The target was the biofilm growth-associated repressor from Komagataeibacter: MSNLPRTREIAENLVQRLRLLAQPQRLMVLACLLEGEKSVGQIEAETGIGQPTLSQQLAELRRAEIVITRKEARQVIYSIKDSMEETRIRLICAACDPAFDMEKLSGVLRRKNPPAQMAHDGTAACFARIHVDA

The starting design was a 64-residue minibinder: SNYDMTEKEKETLKELKYYAEKHKGTEKGEAIKRYIDQYTVLVEFGKSDKYKDQIRNAVKKIVQ

A model of the two together, with the target as the first chain:
């Protein structure tokens, strides 16, 4: 309720955030990085986006703090900033999918709350549902 | 290849940062900052002076 864009200022901030993601090649770079961290060369090979476009996209994502870098030996490795940003990207993609699907949305949320944490209680009543489980 | 910047790259970044500061708070200054960010990625990639030179030349045209 309180996070709905009820004022011009809040709506403008939301629009700015959406504009950061509203480019096809930028989404391709992010989809590539959702699979794991990568060097610039790996991103180029997997997306097919060449220079100078790829350096422009990565520079903008880094400036916006959507992606981060670290040095590994002789190369710079790109990754999504953190798990919260990764979840945000996955949620936007799921919500905007033409075949909107609550199962896809639930799958994104489940990545952060594994079932073992949620099932801490039930099996303590150890005789219930034994034959229900496979 | 090594992430460490060459002396030419260090000098170019210093020049670009000077122009960004000189035009601070303007649309020119913001455009120069975006070129600096792109230049940094090209340095990290380490492949081609061609695109690095294009960035420097684009900024020089902005500040003519």
């Amino acid at each position: 309720m309180s996070n709905l864009p009820r004022t011009r200022e809040i709506a403008e901030n939301l629009v700015q955030r959406l504009r950061l993601l509203a480019q096809p090649q930028r989404l391709m770079v992010l989809a590539c990085l959702l699979e794991g961290e990568k060097s610039v060369g790996q991103i180029e090979a997997e997306t097919g986006i060449g220079q100078p476009t790829l350096s422009q996209q990565l520079a903008e994502l880094r400036r916006a703090e959507i992606v981060i870098t670290r040095k590994e030996a002789r190369q710079v490795i790109y990754s999504i900033k953190d798990s919260m940003e990764e979840t945000r990207i996955r949620l936007i993609c799921a919500a905007c999918d033409p075949a909107f699907d609550m199962e896809k949305l639930s799958g994104v949320l489940r990545r952060k709350n594994p079932p073992a944490q949620m099932a801490h209680d039930g099996t303590a009543a150890c005789f219930a549902r034994i034959h229900v489980d496979a | 290849s090594n992430y460490d910047m060459t002396e030419k790259e260090k000098e170019t970044l210093k020049e670009l940062k000077y122009y960004a500061e000189k035009h601070k708070g303007t649309e020119k200054g913001e455009a120069i900052k975006r070129y600096i960010d792109q230049y940094t990625v090209l340095v990290e990639f380490g492949k081609s002076d061609k695109y690095k030179d294009q960035i420097r030349n684009a900024v020089k045209k902005i500040v003519q």

The site lay mostly on the target's helices, at V40, E44, P52, S55, Q56, L58, A59, R62 and R63. Strands contributed K71, V76 and Y78, and loops added Q51 and R74. The binder faced this surface mainly with its second helix. Every structure here was modelled, and every effect on binding was predicted from those models rather than measured.

## Step 1: R34K/Q38S

We began with two replacements in helix 2. The binder's R34 sat near the target's like-charged R63, while Q38 hydrogen-bonded to target S55 and the P52 backbone and lay against S55 and Q56. The pair was flagged as probably looser than the start, which we kept. No reliable pose emerged. Serine may have been too short for those bonds, but neither replacement was tested alone.

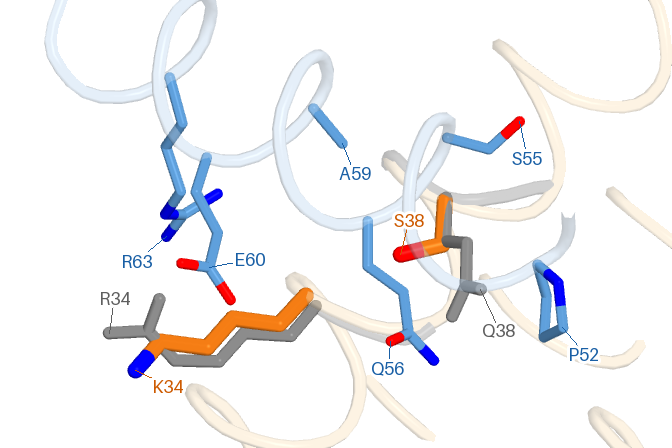
R34K/Q38S, with old side chains gray, new ones orange, and target residues including P52, S55, Q56 and R63 blue. In every panel, a dashed line is a polar contact in that particular model; the discussion ignores those that don't recur across predictions.

## Step 2: Q38T

Next, threonine replaced that same hydrogen-bonding glutamine. After Q38T, the binder was predicted to lose affinity relative to the start. Its placement was uncertain, though a shorter side chain plausibly struggled to reach the target's P52 backbone.

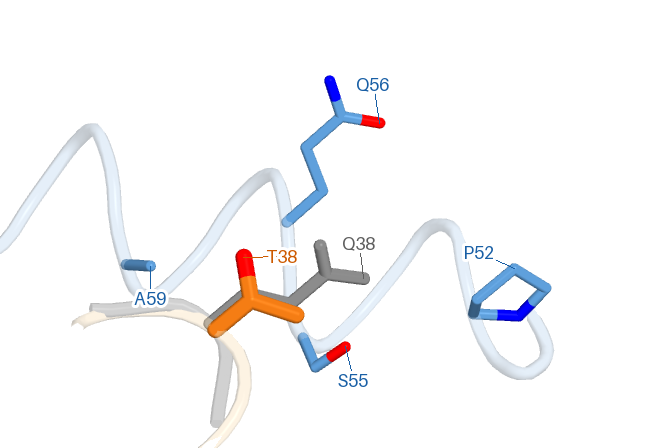
Q38T laid onto the earlier design's pose, beside target P52, S55, Q56 and A59.

## Step 3: E30F

The binder's E30, in helix 2, formed a salt bridge with target R63. E30F yielded a binder computed to be about equivalent to the start, so we kept glutamate. Phenylalanine found no steady partner, and binder K33 no longer sat close to R63. The bridge was apparently dispensable, or its loss was offset by reduced repulsion.

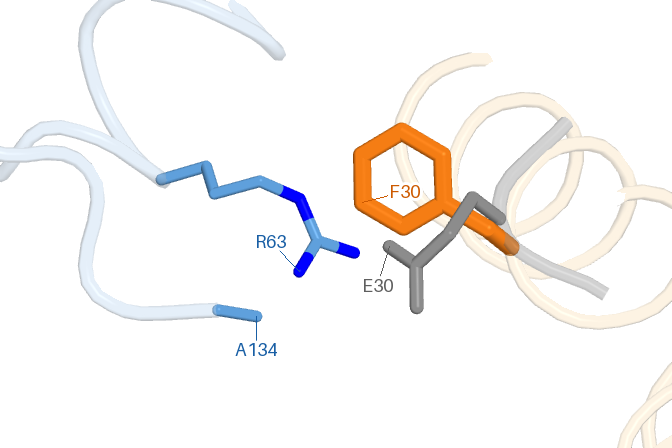
E30F, shown with target R63 and A134.

## Step 4: T40I

Further along helix 2, T40 only grazed the target's R62. For T40I, the affinity prediction was a large improvement, making this the best design so far. Isoleucine also just brushed R62, and although binder K33 ceased to crowd target R63, the contacts hardly explained so large a gain. Perhaps isoleucine, better suited to a helix than threonine, steadied the binder.

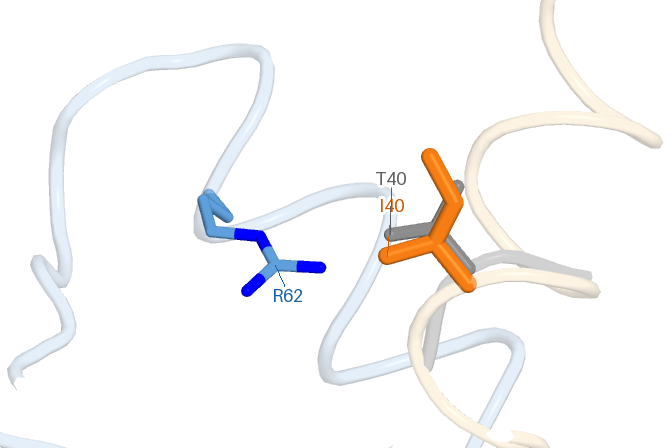
T40I beside target R62.

## Step 5: D37I

With I40 in place, we came to the binder's D37, in helix 2, which made a salt bridge to target R63. D37I came out as probably far looser than the best design so far. It could not be placed with confidence; the likely cost was taking a charged partner away from the arginine.

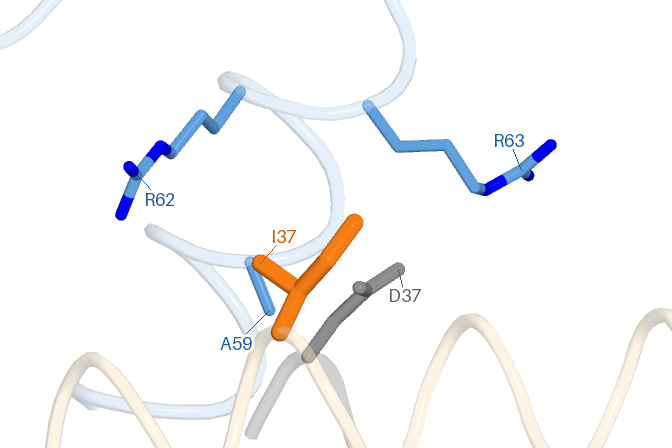
D37I with target A59, R62 and R63.

## Step 6: F45A

At the end of helix 2, the binder's F45 rested against target V40, G41, E44 and Q51. After F45A, the binder was expected to gain affinity, and we carried the replacement forward with T40I. Alanine touched only V40. So a broader contact was not automatically better: the ring may have been too bulky for the helix to settle comfortably.

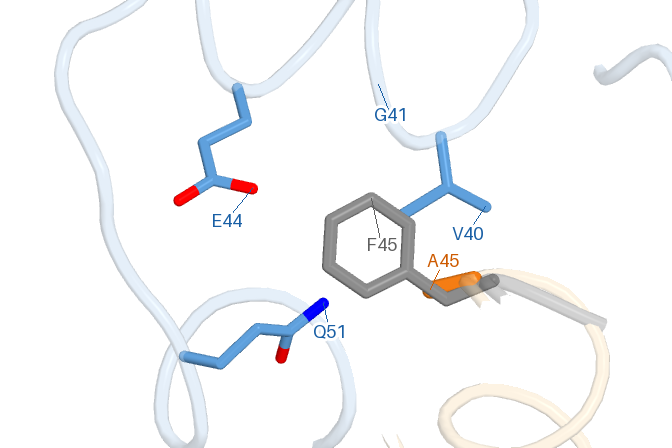
F45A with target V40, G41, E44 and Q51.

## Step 7: Q38T

Q38T returned on this new background, where the glutamine still bonded to target S55 and the P52 backbone. This time it gave predicted binding on a par with the best design so far, and Q38 stayed. Threonine lost both hydrogen bonds but still lay against S55 and Q56, while binder Q54 gained contact with P52. That may have compensated, suggesting that a replacement's cost depended on the design around it.

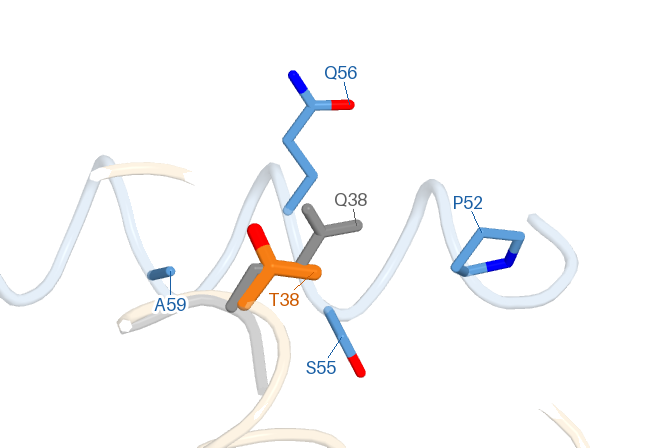
Q38T with target P52, S55, Q56 and A59.

## Step 8: R34Y

The binder's R34 held a positive charge near target R63, and R34Y exchanged it for a neutral aromatic ring. The computed verdict was a steep decline in affinity. With no dependable pose, the contacts offered no explanation, but removing an apparent repulsion was evidently not enough to help.

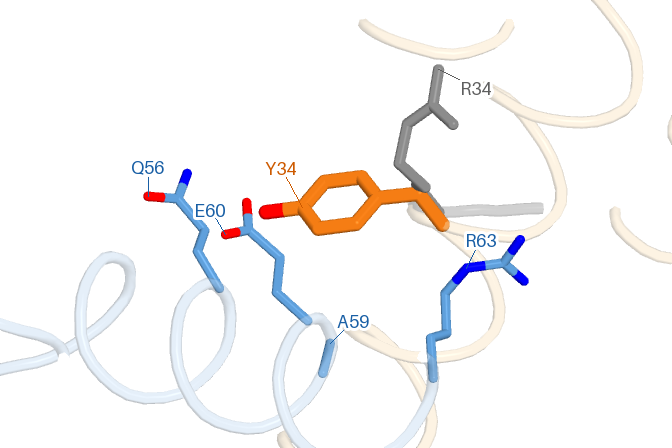
R34Y with target Q56, A59, E60 and R63.

## Step 9: V41I

In the middle of the interface, the binder's V41 nestled against target S55, L58 and A59. V41I, adding a single carbon, was flagged as probably much looser than the best design so far. Isoleucine kept those neighbours and also reached R62. The space was presumably already full, so extra bulk may have wedged the helices apart.

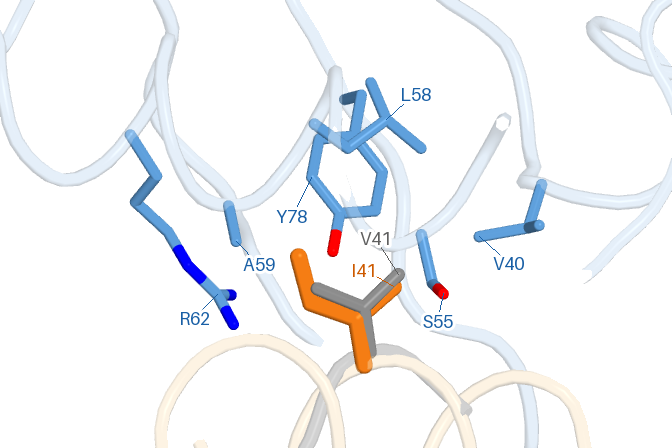
V41I with target residues including S55, L58, A59 and R62.

## Step 10: K47H

Over in helix 3, the binder's K47 lightly brushed target E44 and Q51. After K47H, the modelled affinity fell. Histidine leaned on Q51 and hydrogen-bonded to it, but bonds vanished elsewhere: binder E44 to target Y78, and binder Y51 to the target's Q51 backbone. The local gain seemed to come at the expense of the wider fit.

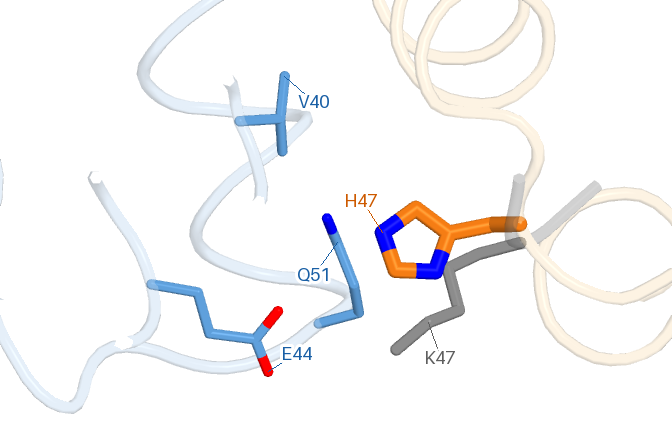
K47H with target V40, E44 and Q51.

## Step 11: R34Q/A45Q

Two glutamines then entered helix 2, replacing R34, near target R63, and A45, against target V40. Together they yielded a binder predicted to be far looser. Q34 met R63, and Q45 kept V40 while bonding to target Q51, but binder K33 now pressed against the like-charged R63. That repulsion or renewed bulk at position 45 could have mattered; we could not separate the two replacements.

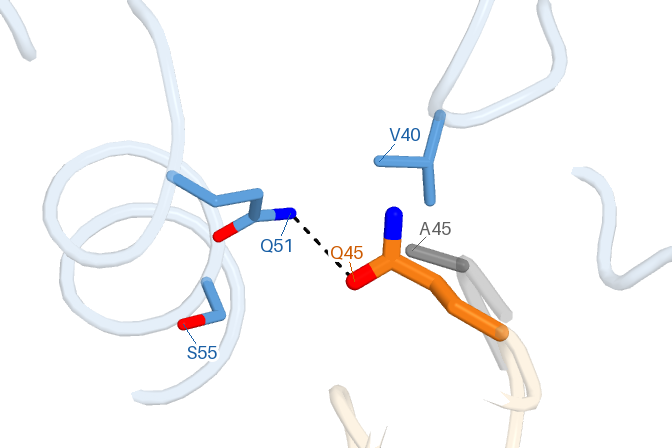
A45Q, from R34Q/A45Q, with target V40, Q51 and S55.

## Step 12: L42A

The binder's L42, also in helix 2, lay against target Q51 and S55. For L42A, the forecast was a large drop in affinity from the best design so far. No convincing complex emerged. Alanine probably left a gap where leucine had covered the target's surface.

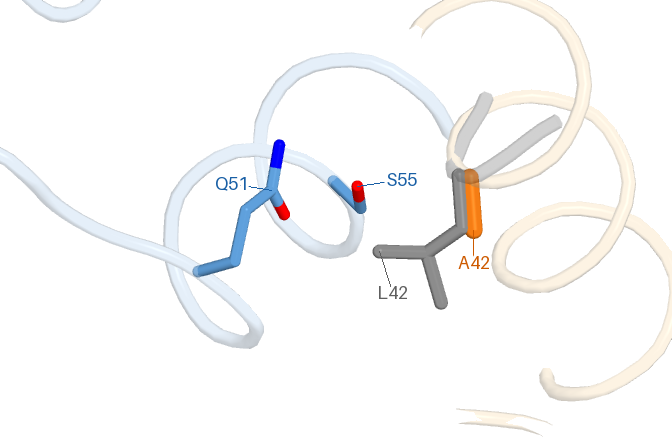
L42A beside target Q51 and S55.

## Step 13: E44W

The binder's own E44, late in helix 2, formed a salt bridge with target R62, hydrogen-bonded to Y78 and touched V76. E44W registered as probably far looser, and its pose was unresolved. Tryptophan, large and uncharged, was presumably a poor substitute for a carboxylate serving both an arginine and a tyrosine.

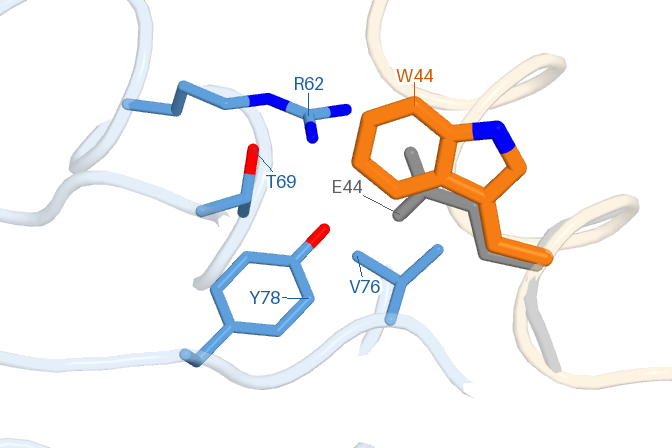
E44W laid onto the earlier design's pose, with target R62, T69, V76 and Y78.

## Step 14: V41I/E44W

This step combined two earlier replacements, altering the valine against target S55, L58 and A59 and the glutamate paired with target R62. After V41I/E44W, the binder was expected to suffer a large loss in affinity. There was no trustworthy pose, and no sign that either replacement rescued the other.

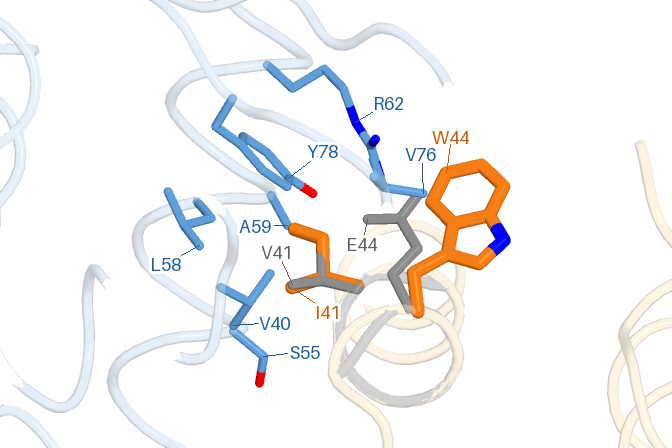
V41I/E44W laid onto the earlier design's pose, with target residues including S55, L58, R62 and Y78.

## Step 15: D4N/D37R

The binder's D4, in a loop, skimmed target R74, while D37 paired with target R63. D4N/D37R produced a much looser binder in the prediction, without a settled pose. Facing one arginine with another was the likelier problem, although a contribution from D4N could not be excluded.

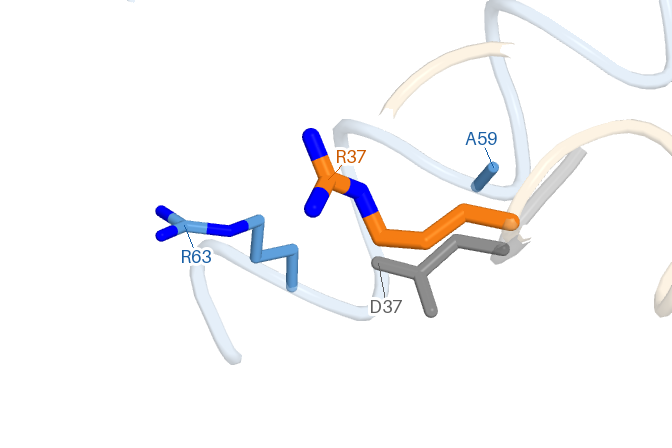
D37R, from D4N/D37R, with target A59 and R63.

## Step 16: K33E/S48A

The binder's K33, in helix 2, now scarcely touched target R63, and S48, in helix 3, had no steady target contact. For K33E/S48A, the affinity prediction was an improvement, and both joined T40I/F45A in the best design so far. The contacts did not explain it: E33 remained marginal, and A48 found no partner. A negative charge near R63 might have helped, as might alanine's preference for helices, but neither was isolated.

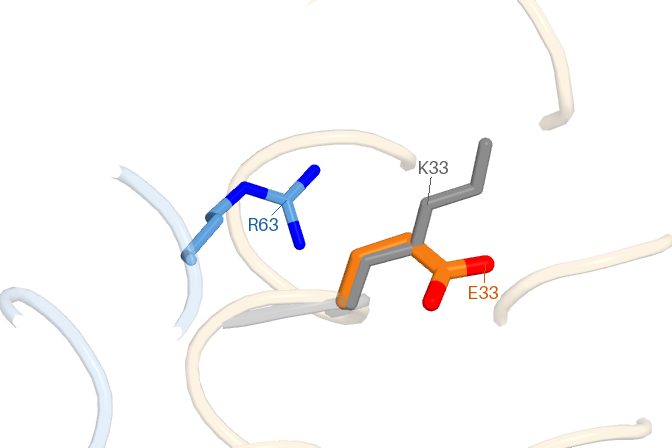
K33E, from K33E/S48A, beside target R63.

## Step 17: D37V

We returned to the binder's D37 and its salt bridge to target R63, this time with valine. D37V was marked as probably looser than the new best design. Valine contacted target A59, R62 and R63, and binder R34 also met R63, while binder V41 lost A59. Nonpolar contact apparently could not repay the lost charge pair, consistent with the other replacements here.

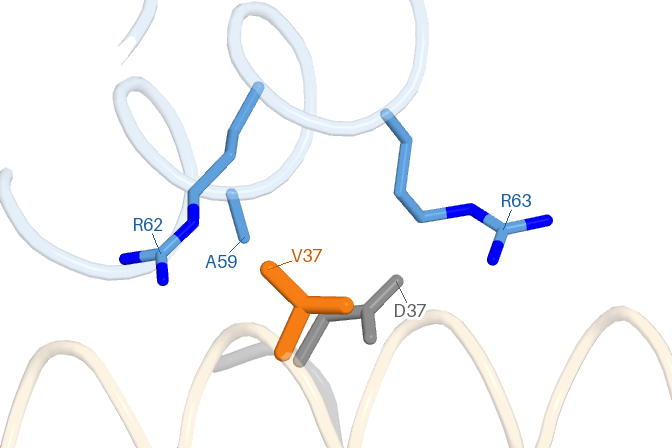
D37V with target A59, R62 and R63.

## Step 18: Y51E

In helix 3, the binder's Y51 lay over target Q51 and P52 and hydrogen-bonded to the Q51 backbone. After Y51E, the computed affinity was lower than that of the best design so far. Glutamate kept both neighbours but lost the bond. Either that bond or the aromatic ring might have mattered.

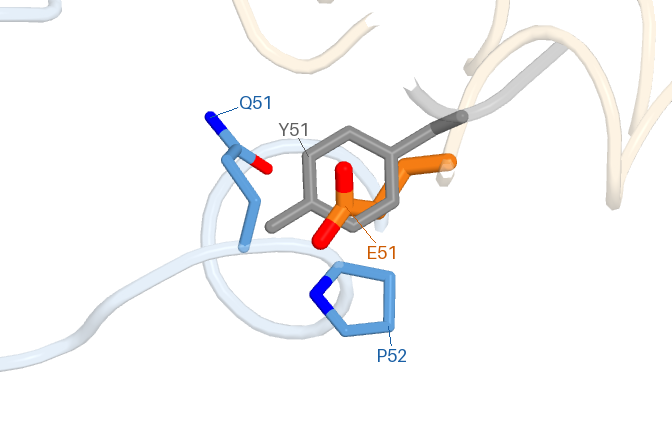
Y51E beside target Q51 and P52.

## Step 19: Y51F

Y51F kept the ring and removed only the hydroxyl, tyrosine's means of bonding to that backbone. It yielded a binder predicted to be about equivalent to the best design so far, so tyrosine stayed. Phenylalanine still covered target Q51 and P52 without the bond, suggesting that the ring was the important feature.

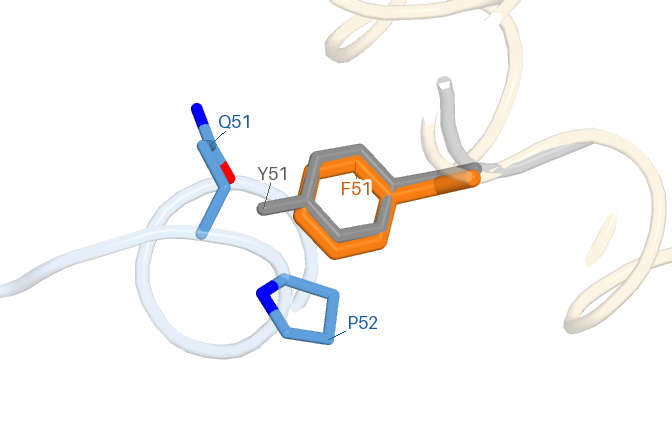
Y51F beside target Q51 and P52.

## The overall picture

The best design overall carried K33E/T40I/F45A/S48A: SNYDMTEKEKETLKELKYYAEKHKGTEKGEAIERYIDQYIVLVEAGKADKYKDQIRNAVKKIVQ

It was predicted to bind far better than the start, with a confidently modelled interface.

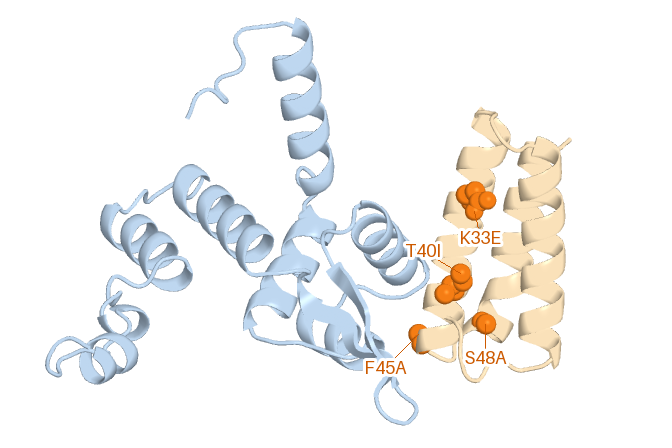
The whole final complex, with the target pale blue, the binder pale orange, and side chains that differ from the start as orange spheres.

So what did this target want? The predictions favored a helix presenting acids to the target's arginines: binder D37 to R63, and binder E44 to R62 and nearby Y78. Alongside them, they favored closely fitted nonpolar side chains, with valine at binder position 41 and leucine at 42. Glutamine at 38 supplied hydrogen bonds, although threonine matched it in one background. Position 51 did best with an aromatic ring over the target's P52.

Around that core, the predictions preferred isoleucine at binder position 40, a small alanine at 45, and E33/A48 as a pair, while the salt bridge from position 30 appeared optional. They disfavored tyrosine at 34 and histidine at 47. At the core itself, they argued against giving up the acids at 37 and 44, enlarging V41 or trimming L42.